A serine lies between the two cysteines of the heme-attachment motif in cytochrome c-555 from Prosthecochloris aestuarii. It offers a binder both a hydroxyl group and the backbone of a helical turn.

Target sequence: AVTKADVEQYDLANGKTVYDANCASCHAAGIMGAPKTGTARKWNSRLPQGLATMIEKSVAGYEGEYRGSKTFMPAKGGNPDLTDKQVGDAVAYMVNEVL

Starting minibinder, 94 residues: MTVEELVQEYLRLFKEYAETEDEKIIEQMKEVLKKIKKESKDKALVGFAEFMLAIMNGDVEGQKKYVRLLESGNEDAKRVFKLMNRLEAKAVAQ

Predicted complex (target, then binder):
């Protein structure tokens, strides 16, 4: 399980900054099955993977499915200029909002 | 409606979807995005509208087309992408 101690290893203030500029189009409202920021029930199935795995998937990009339709989470939210650390901080921020 | 008014309507619907999860609002957002695409002279904003439409329609190839534009370093596309993300985050936080 992911804990407060896990997310606090990241820079959560920087994570919010990265999230606001790069991730919100999909995650703020939960568009097309993207886990909605701040809504624990949307994150519960993903949390057992652990924080490191969620970050790796966000860095690499991920294709999935939502109600029979294909979905696509772009690598680094679509911004290749982000470092892995910036992505990690943003994922940690989003996870912290549901712990 | 002006393009600015259309963007504000999109953001209002974005917030409403975040609050309600009502899939009918997705259809309303699609209609506003289509109008932005038709009316805007700002190619970067048109590209963002196409990206959101591709997401809402399950069009992975259209989504990847926009991502490739960002990866190419197009400065206007990068600027609009970040601006719209910030506006969307702000709309939901209100």
């Amino acid at each position: 399980a992911v804990t407060k101690a896990d997310v606090e290893q990241y820079d959560l203030a920087n994570g919010k900054t990265v999230y606001d500029a790069n991730c919100a189009s999909c995650h703020a409202a939960g568009i097309m099955g993207a886990p909605k920021t701040g809504t624990a029930r949307k994150w519960n199935s993903r949390l057992p993977q652990g924080l490191a795995t969620m970050i790796e998937k966000s860095v690499a990009g991920y294709e999935g499915e939502y109600r029979g339709s294909k979905t696509f989470m772009p690598a680094k939210g679509g911004n290749p200029d982000l470092t892995d650390k910036q992505v990690g901080d943003a994922v940690a921020y989003m996870v912290n909002e549901v712990l | 409606m002006t393009v600015e008014e259309l963007v504000q309507e999109y953001l209002r619907l974005f917030k409403e979807y975040a609050e309600t999860e009502d899939e009918k609002i997705i259809e309303q957002m699609k209609e506003v995005l289509k109008k932005i695409k038709k009316e805007s002279k700002d190619k970067a904003l048109v590209g963002f509208a196409e990206f959101m439409l591709a997401i809402m329609n399950g069009d992975v190839e259209g989504q990847k087309k926009y991502v490739r534009l960002l990866e190419s370093g197009n400065e206007d596309a990068k600027r609009v992408f970040k601006l719209m993300n910030r506006l969307e985050a702000k709309a939901v936080a209100q």

All structures and binding effects here are computational predictions, with no experimental measurement behind them.

That serine is target S25, and binder helix 5 runs past it. Binder helix 1 covers target A29 and I31, while helix 4 crosses target F72 and the following loop. Each variant is built on the template, meaning the best design so far, and compared with it. All substitutions are in the binder.

## Variant 1: helices 3 and 5

Predicted binding by M52→I + K82→H + N85→T falls far behind that of the template. Binder N85 hydrogen-bonds to the backbone of target C23, A24 and S25, whereas threonine keeps only the bond to the S25 side chain. Binder I52 merely grazes S25, where methionine packed, and H82 gains hydrogen bonds to target A21 and N22. The lost backbone bonds are a plausible cost, though their effect is not isolated.

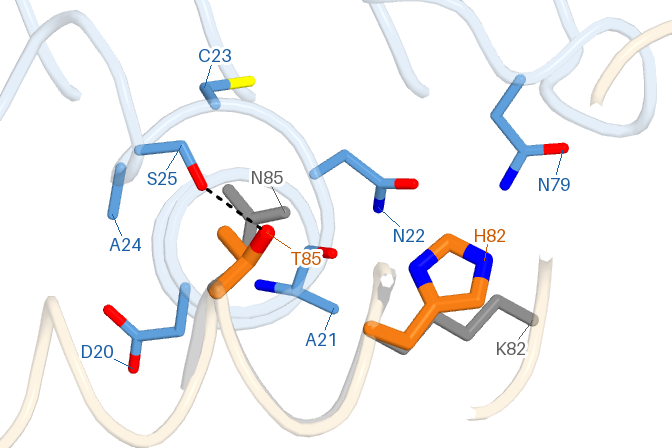
N85→T and K82→H near target A21 to S25, with old side chains gray, new ones orange and target residues blue. In every panel, a dashed line is a polar contact in that particular model; the text counts only contacts that most of the models share.

## Variant 2: positions 53, 66 and 82

Following L53→I + Y66→F + K82→I, the binder is expected to bind more tightly. Binder positions 53 and 66 make no steady target contact before or after, and I82 touches target A21 less than lysine did. Elsewhere, binder V60 reaches target T71 and binder Q63 hydrogen-bonds to the target F72 backbone, so the benefit may be indirect. This becomes the template.

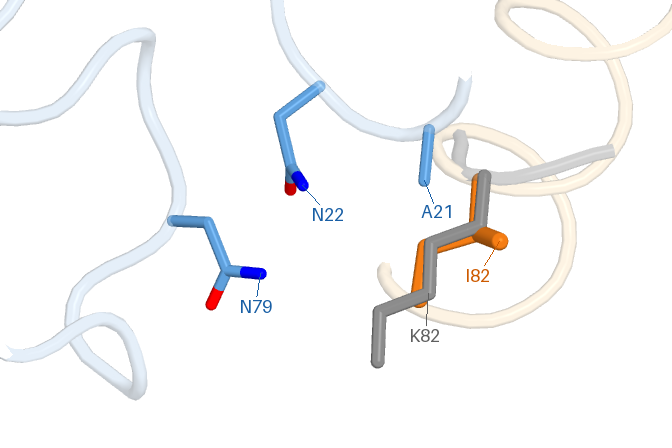
K82→I beside target A21, N22 and N79.

## Variant 3: helices 1 and 4

With F14→N + A18→V + L70→N, modelled engagement fades sharply. Binder F14 spreads over target S25, A28, A29 and I31, a largely nonpolar patch that asparagine hardly reaches. Binder V18 keeps alanine's contacts, and N70 trades packing on target G78 for a backbone hydrogen bond. Uncovering the patch probably contributes, and the template stays.

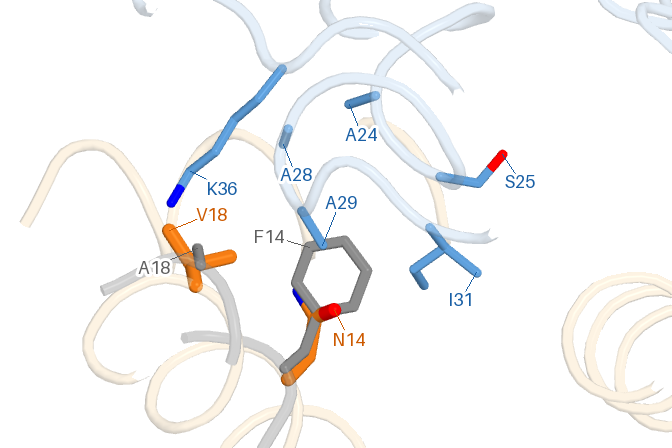
F14→N and A18→V near target A28, A29, I31 and K36.

## Variant 4: positions 78 and 81

Introducing K78→L + F81→H leaves predicted affinity about unchanged. Binder position 78 gives up a salt bridge with target D81 to rest against target N79. Binder position 81 exchanges packing on target N22 for a hydrogen bond to the target G77 backbone. These trades may cancel, and neither is carried forward from this variant.

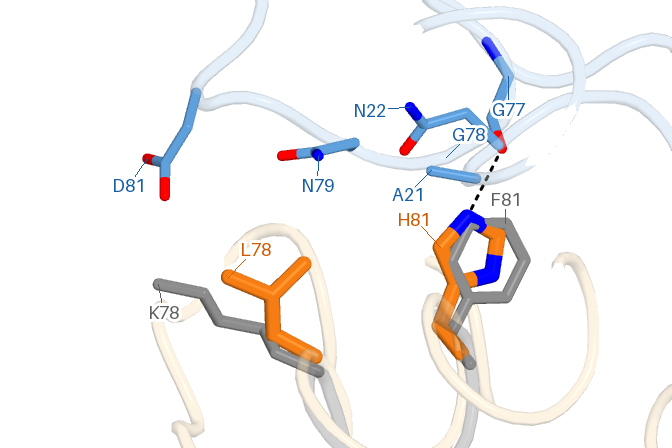
F81→H and K78→L near target N22, G77, N79 and D81.

## Variant 5: helices 2 and 5

The binder bearing E23→W + F81→Y + N85→S is predicted to stick slightly less well than the template, which is kept. Binder W23 loses the salt bridge to target R67, while Y81 adds hydrogen bonds to the backbone of target N22 and G77. Binder S85 still bonds to target backbone, now at D20, N22 and A24, so a small polar side chain may partly stand in for asparagine.

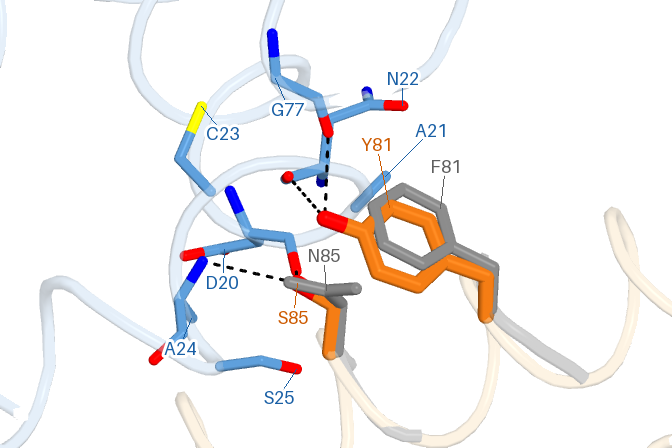
N85→S and F81→Y near target D20 to S25 and G77.

## Variant 6: positions 19, 51 and 88

Computed binding by E19→Q + F51→Y + E88→Q surpasses that of the template. Binder Q88 keeps glutamate's packing and hydrogen bond with target S25, binder Y51 newly brushes target P74 and G77, and Q19 stays off the interface. These contacts hardly explain the gain, although removing negative charge might help. All three substitutions enter the template.

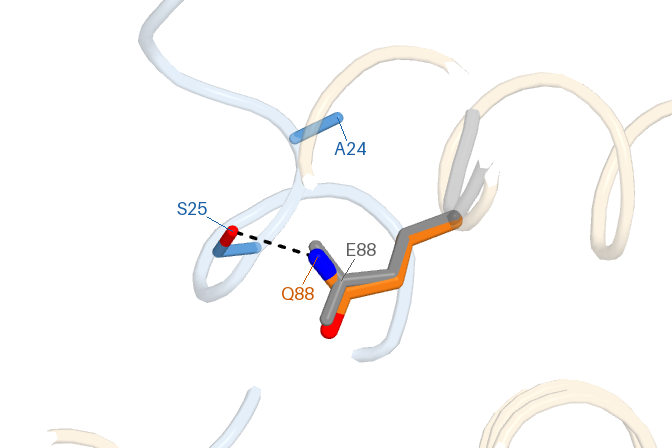
E88→Q beside target A24 and S25.

## Variant 7: positions 18, 58 and 85

Following A18→Y + G58→Q + N85→L, the binder is expected to bind far less tightly. No reliable bound arrangement emerges, so the new contacts are unknown. In the retained template, binder A18 sits against target A29, and binder G58 skims target M32, S69 and K70. Larger residues may crowd these spots, and leucine cannot make the side-chain hydrogen bonds of binder N85.

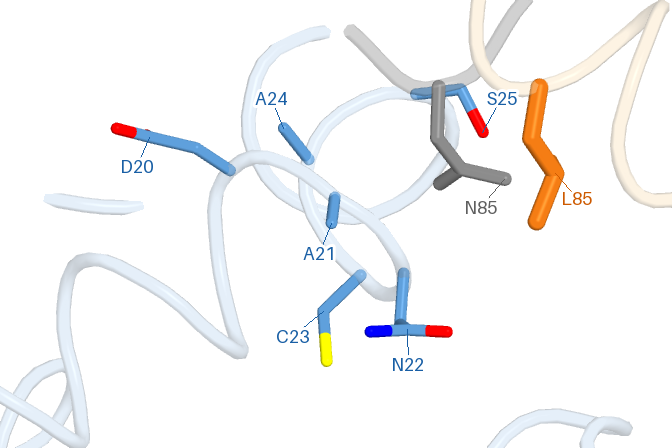
N85→L with target D20 to S25.

## Variant 8: positions 42 and 81

With D42→N + F81→H, predicted engagement strengthens slightly. Binder H81 keeps phenylalanine's contact with target N22 and adds a hydrogen bond to the target G77 backbone, while binder position 42 has no steady contact either way. A polar ring plausibly suits this spot, though histidine brought no net gain alongside K78→L. Both substitutions join the template.

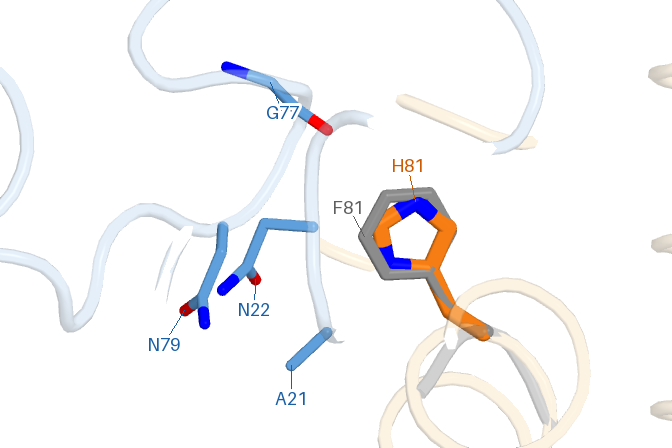
F81→H near target N22 and G77.

## Variant 9: helices 1 and 5

Introducing F14→Y + A18→V + N85→G greatly lowers predicted affinity. The binder cannot be placed with confidence, so any explanation is tentative. Glycine removes the side chain that bonds to target C23 through S25, tyrosine brings a hydroxyl to a mostly nonpolar patch, and valine adds bulk by target A29. None is kept.

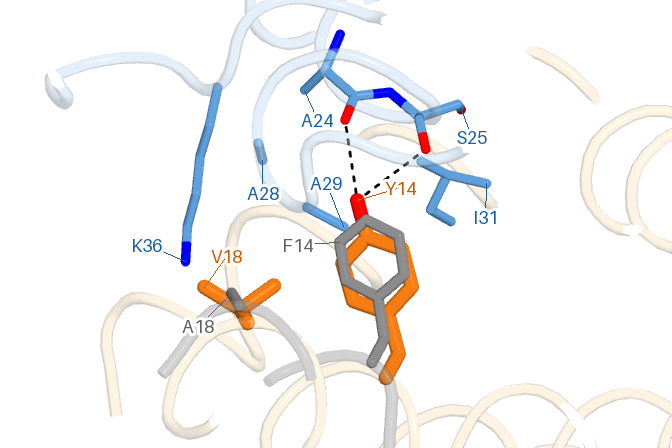
F14→Y and A18→V with target S25, A28, A29 and I31.

## Variant 10: helices 4 and 5

The binder bearing K64→L + E71→I + N85→Q is modelled to hold on far more weakly than the template. Binder L64 still touches target F72 but loses the salt bridge to target E63, and binder I71 keeps the contact with target P80. Binder Q85 retains hydrogen bonds around target S25, with one shifting from C23 to N22. Its extra length may displace the binder, since binder V60 and H81 also lose contacts. The template stands.

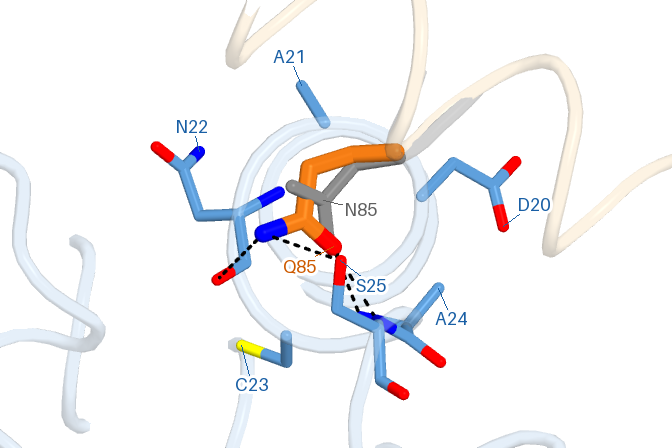
N85→Q beside target N22, C23, A24 and S25.

## Variant 11: positions 17, 21 and 60

Predicted binding by Y17→F + E21→D + V60→S trails the template by a wide margin. Binder F17 preserves tyrosine's contacts. Binder E21 pairs with target K36, R41 and K42, but the shorter aspartate misses K42. Binder V60 lies against target K70, T71 and F72, whereas serine only grazes F72. Lost reach and lost nonpolar packing may both matter, and the variant is dropped.

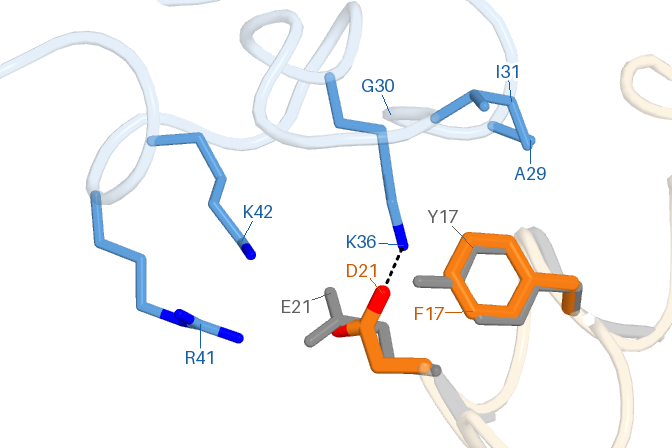
E21→D and Y17→F near target A29, I31, K36, R41 and K42.

## Variant 12: positions 18, 78 and 85

Following A18→Q + K78→Y + N85→L, much weaker binding is expected, and the template stays. No dependable model of the complex results. As in variant 7, a larger residue at binder position 18 accompanies leucine at 85, so their effects cannot be separated. Tyrosine also lacks the charge that pairs binder K78 with target D81.

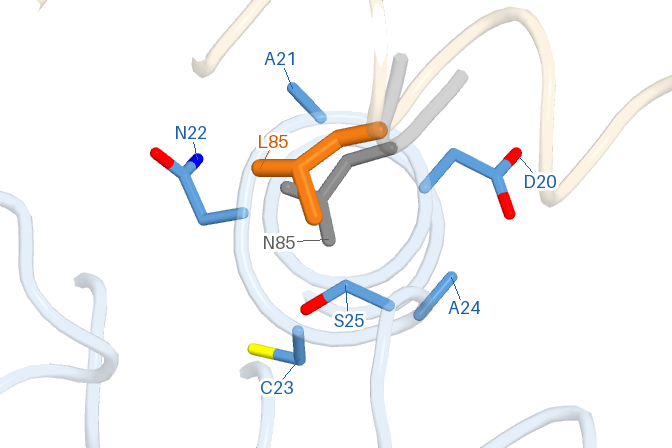
N85→L with the target segment from D20 to S25.

## Variant 13: positions 17 and 60

With Y17→I + V60→W, computed engagement drops steeply. Binder I17 scarcely reaches target A29 and I31, which tyrosine covered. Binder W60 keeps valine's partners and adds target E63, yet binder F14, E21 and M52 lose contacts elsewhere. A bulky residue may gain locally while unseating the wider interface. Neither substitution is kept.

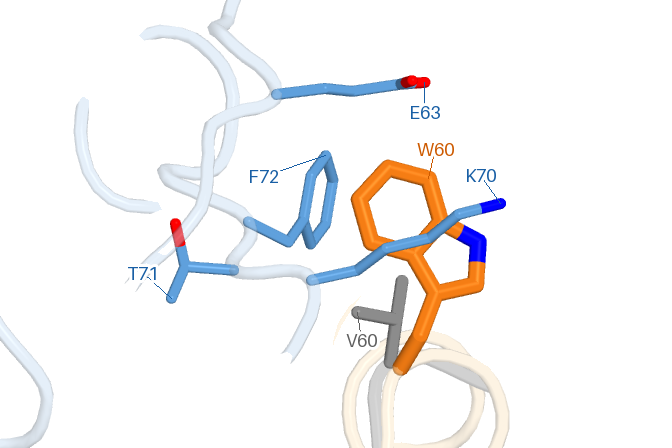
V60→W against target E63, K70, T71 and F72.

## Variant 14: helices 3 and 4

Introducing M52→D + V60→E + Q63→L sharply reduces predicted affinity. Binder D52 loses target S25, binder E60 retains only target F72, and binder L63 cannot make glutamine's hydrogen bond to the F72 backbone. Nearby binder K64 and V67 also lose contacts. Carboxylates probably fit poorly where nonpolar side chains packed, and the template is unchanged.

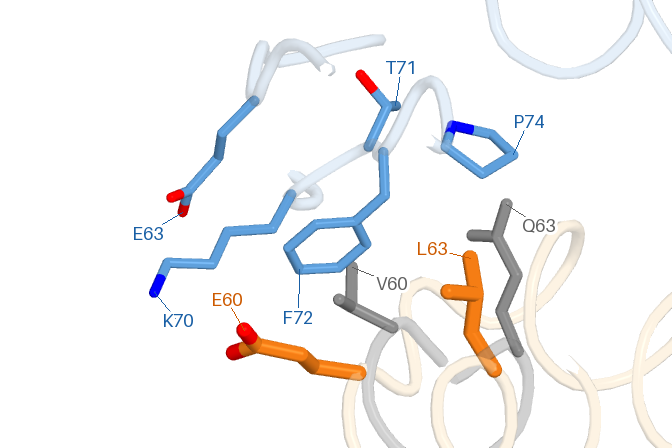
V60→E and Q63→L near target K70, T71, F72 and P74.

## Variant 15: positions 23 and 82

The binder bearing E23→W + I82→Y is predicted to stick less well than the template and is set aside. Binder Y82 rests on target A21, which isoleucine only brushed. Binder E23 touches target R67 lightly in this template, and tryptophan makes no steady contact. Losing the attraction between those opposite charges may outweigh the added packing.

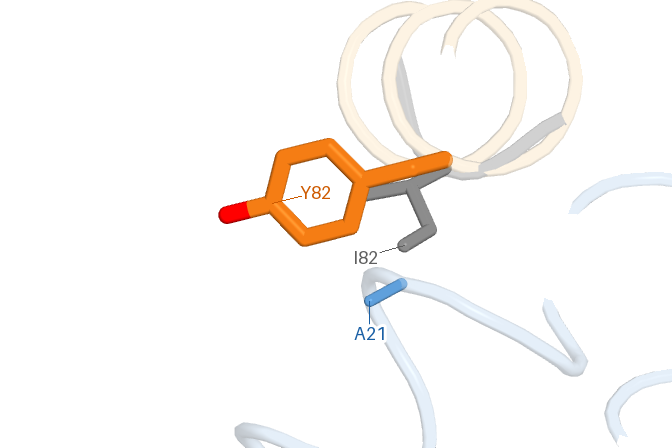
I82→Y beside target A21.

## Variant 16: positions 82 and 88

Modelled binding by I82→Y + Q88→L slightly exceeds that of the template. Binder Y82 again rests on target A21, while binder L88 gives up the hydrogen bond to target S25 but stays against it. Binder M52 gains packing on target I31, as does binder N85 on S25. The contrast with variant 15 suggests that E23→W was the liability there, although I82→Y is never tested alone. Both substitutions are kept.

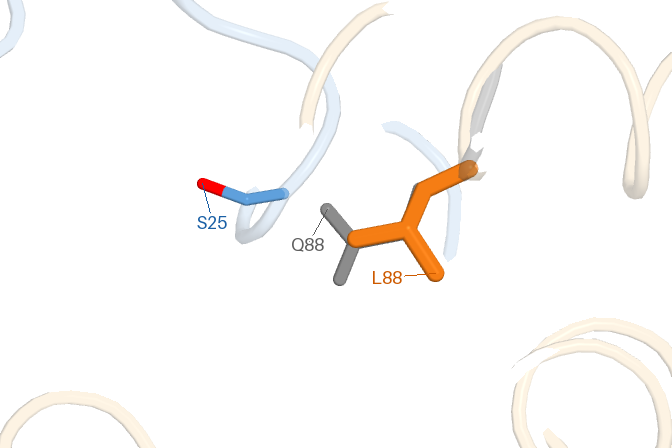
Q88→L beside target S25.

## The resulting design

Variant 16 is the best design overall, with predicted binding far stronger than at the start. It carries E19→Q + D42→N + F51→Y + L53→I + Y66→F + F81→H + K82→Y + E88→L.

Final sequence: MTVEELVQEYLRLFKEYAQTEDEKIIEQMKEVLKKIKKESKNKALVGFAEYMIAIMNGDVEGQKKFVRLLESGNEDAKRVHYLMNRLLAKAVAQ

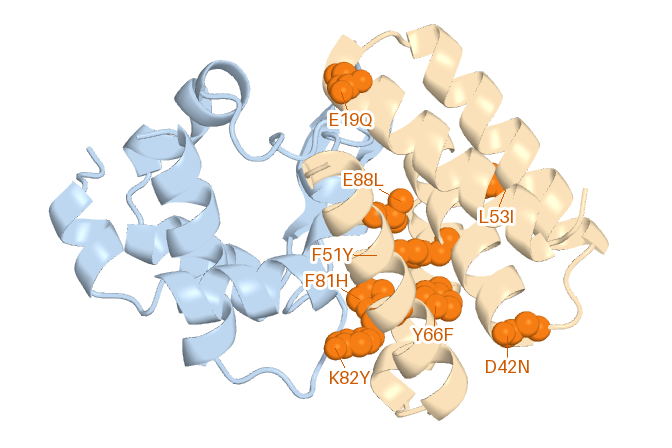
The final complex, with the target pale blue, the binder pale orange and side chains that differ from the start as orange spheres.

## What this target wants

Because substitutions always come in groups, each preference is an inference. At the target's C23 to S25 turn, the predictions favor asparagine at binder position 85, which bonds to both backbone and hydroxyl. The serine variant loses only a little predicted binding, while those with threonine, glutamine, leucine or glycine lose much more.

Over target A29 and I31, they favor aromatic binder residues at 14 and 17, a small alanine at 18, and methionine at 52 reaching toward target S25. Around target F72, they favor compact, nonpolar binder V60 and hydrogen-bonding Q63. The favored designs also keep complementary charges: binder E21 facing target K36, R41 and K42, and binder E23, K64 and K78 facing target R67, E63 and D81, respectively.

The predictions argue against enlarging binder position 18, making 14 polar, placing acids at 52 or 60, departing from valine's size at 60, or replacing E23 with tryptophan. The predicted gains come with that core left intact and changes made around it, at binder positions 81, 82 and 88 and at sites with little or no target contact.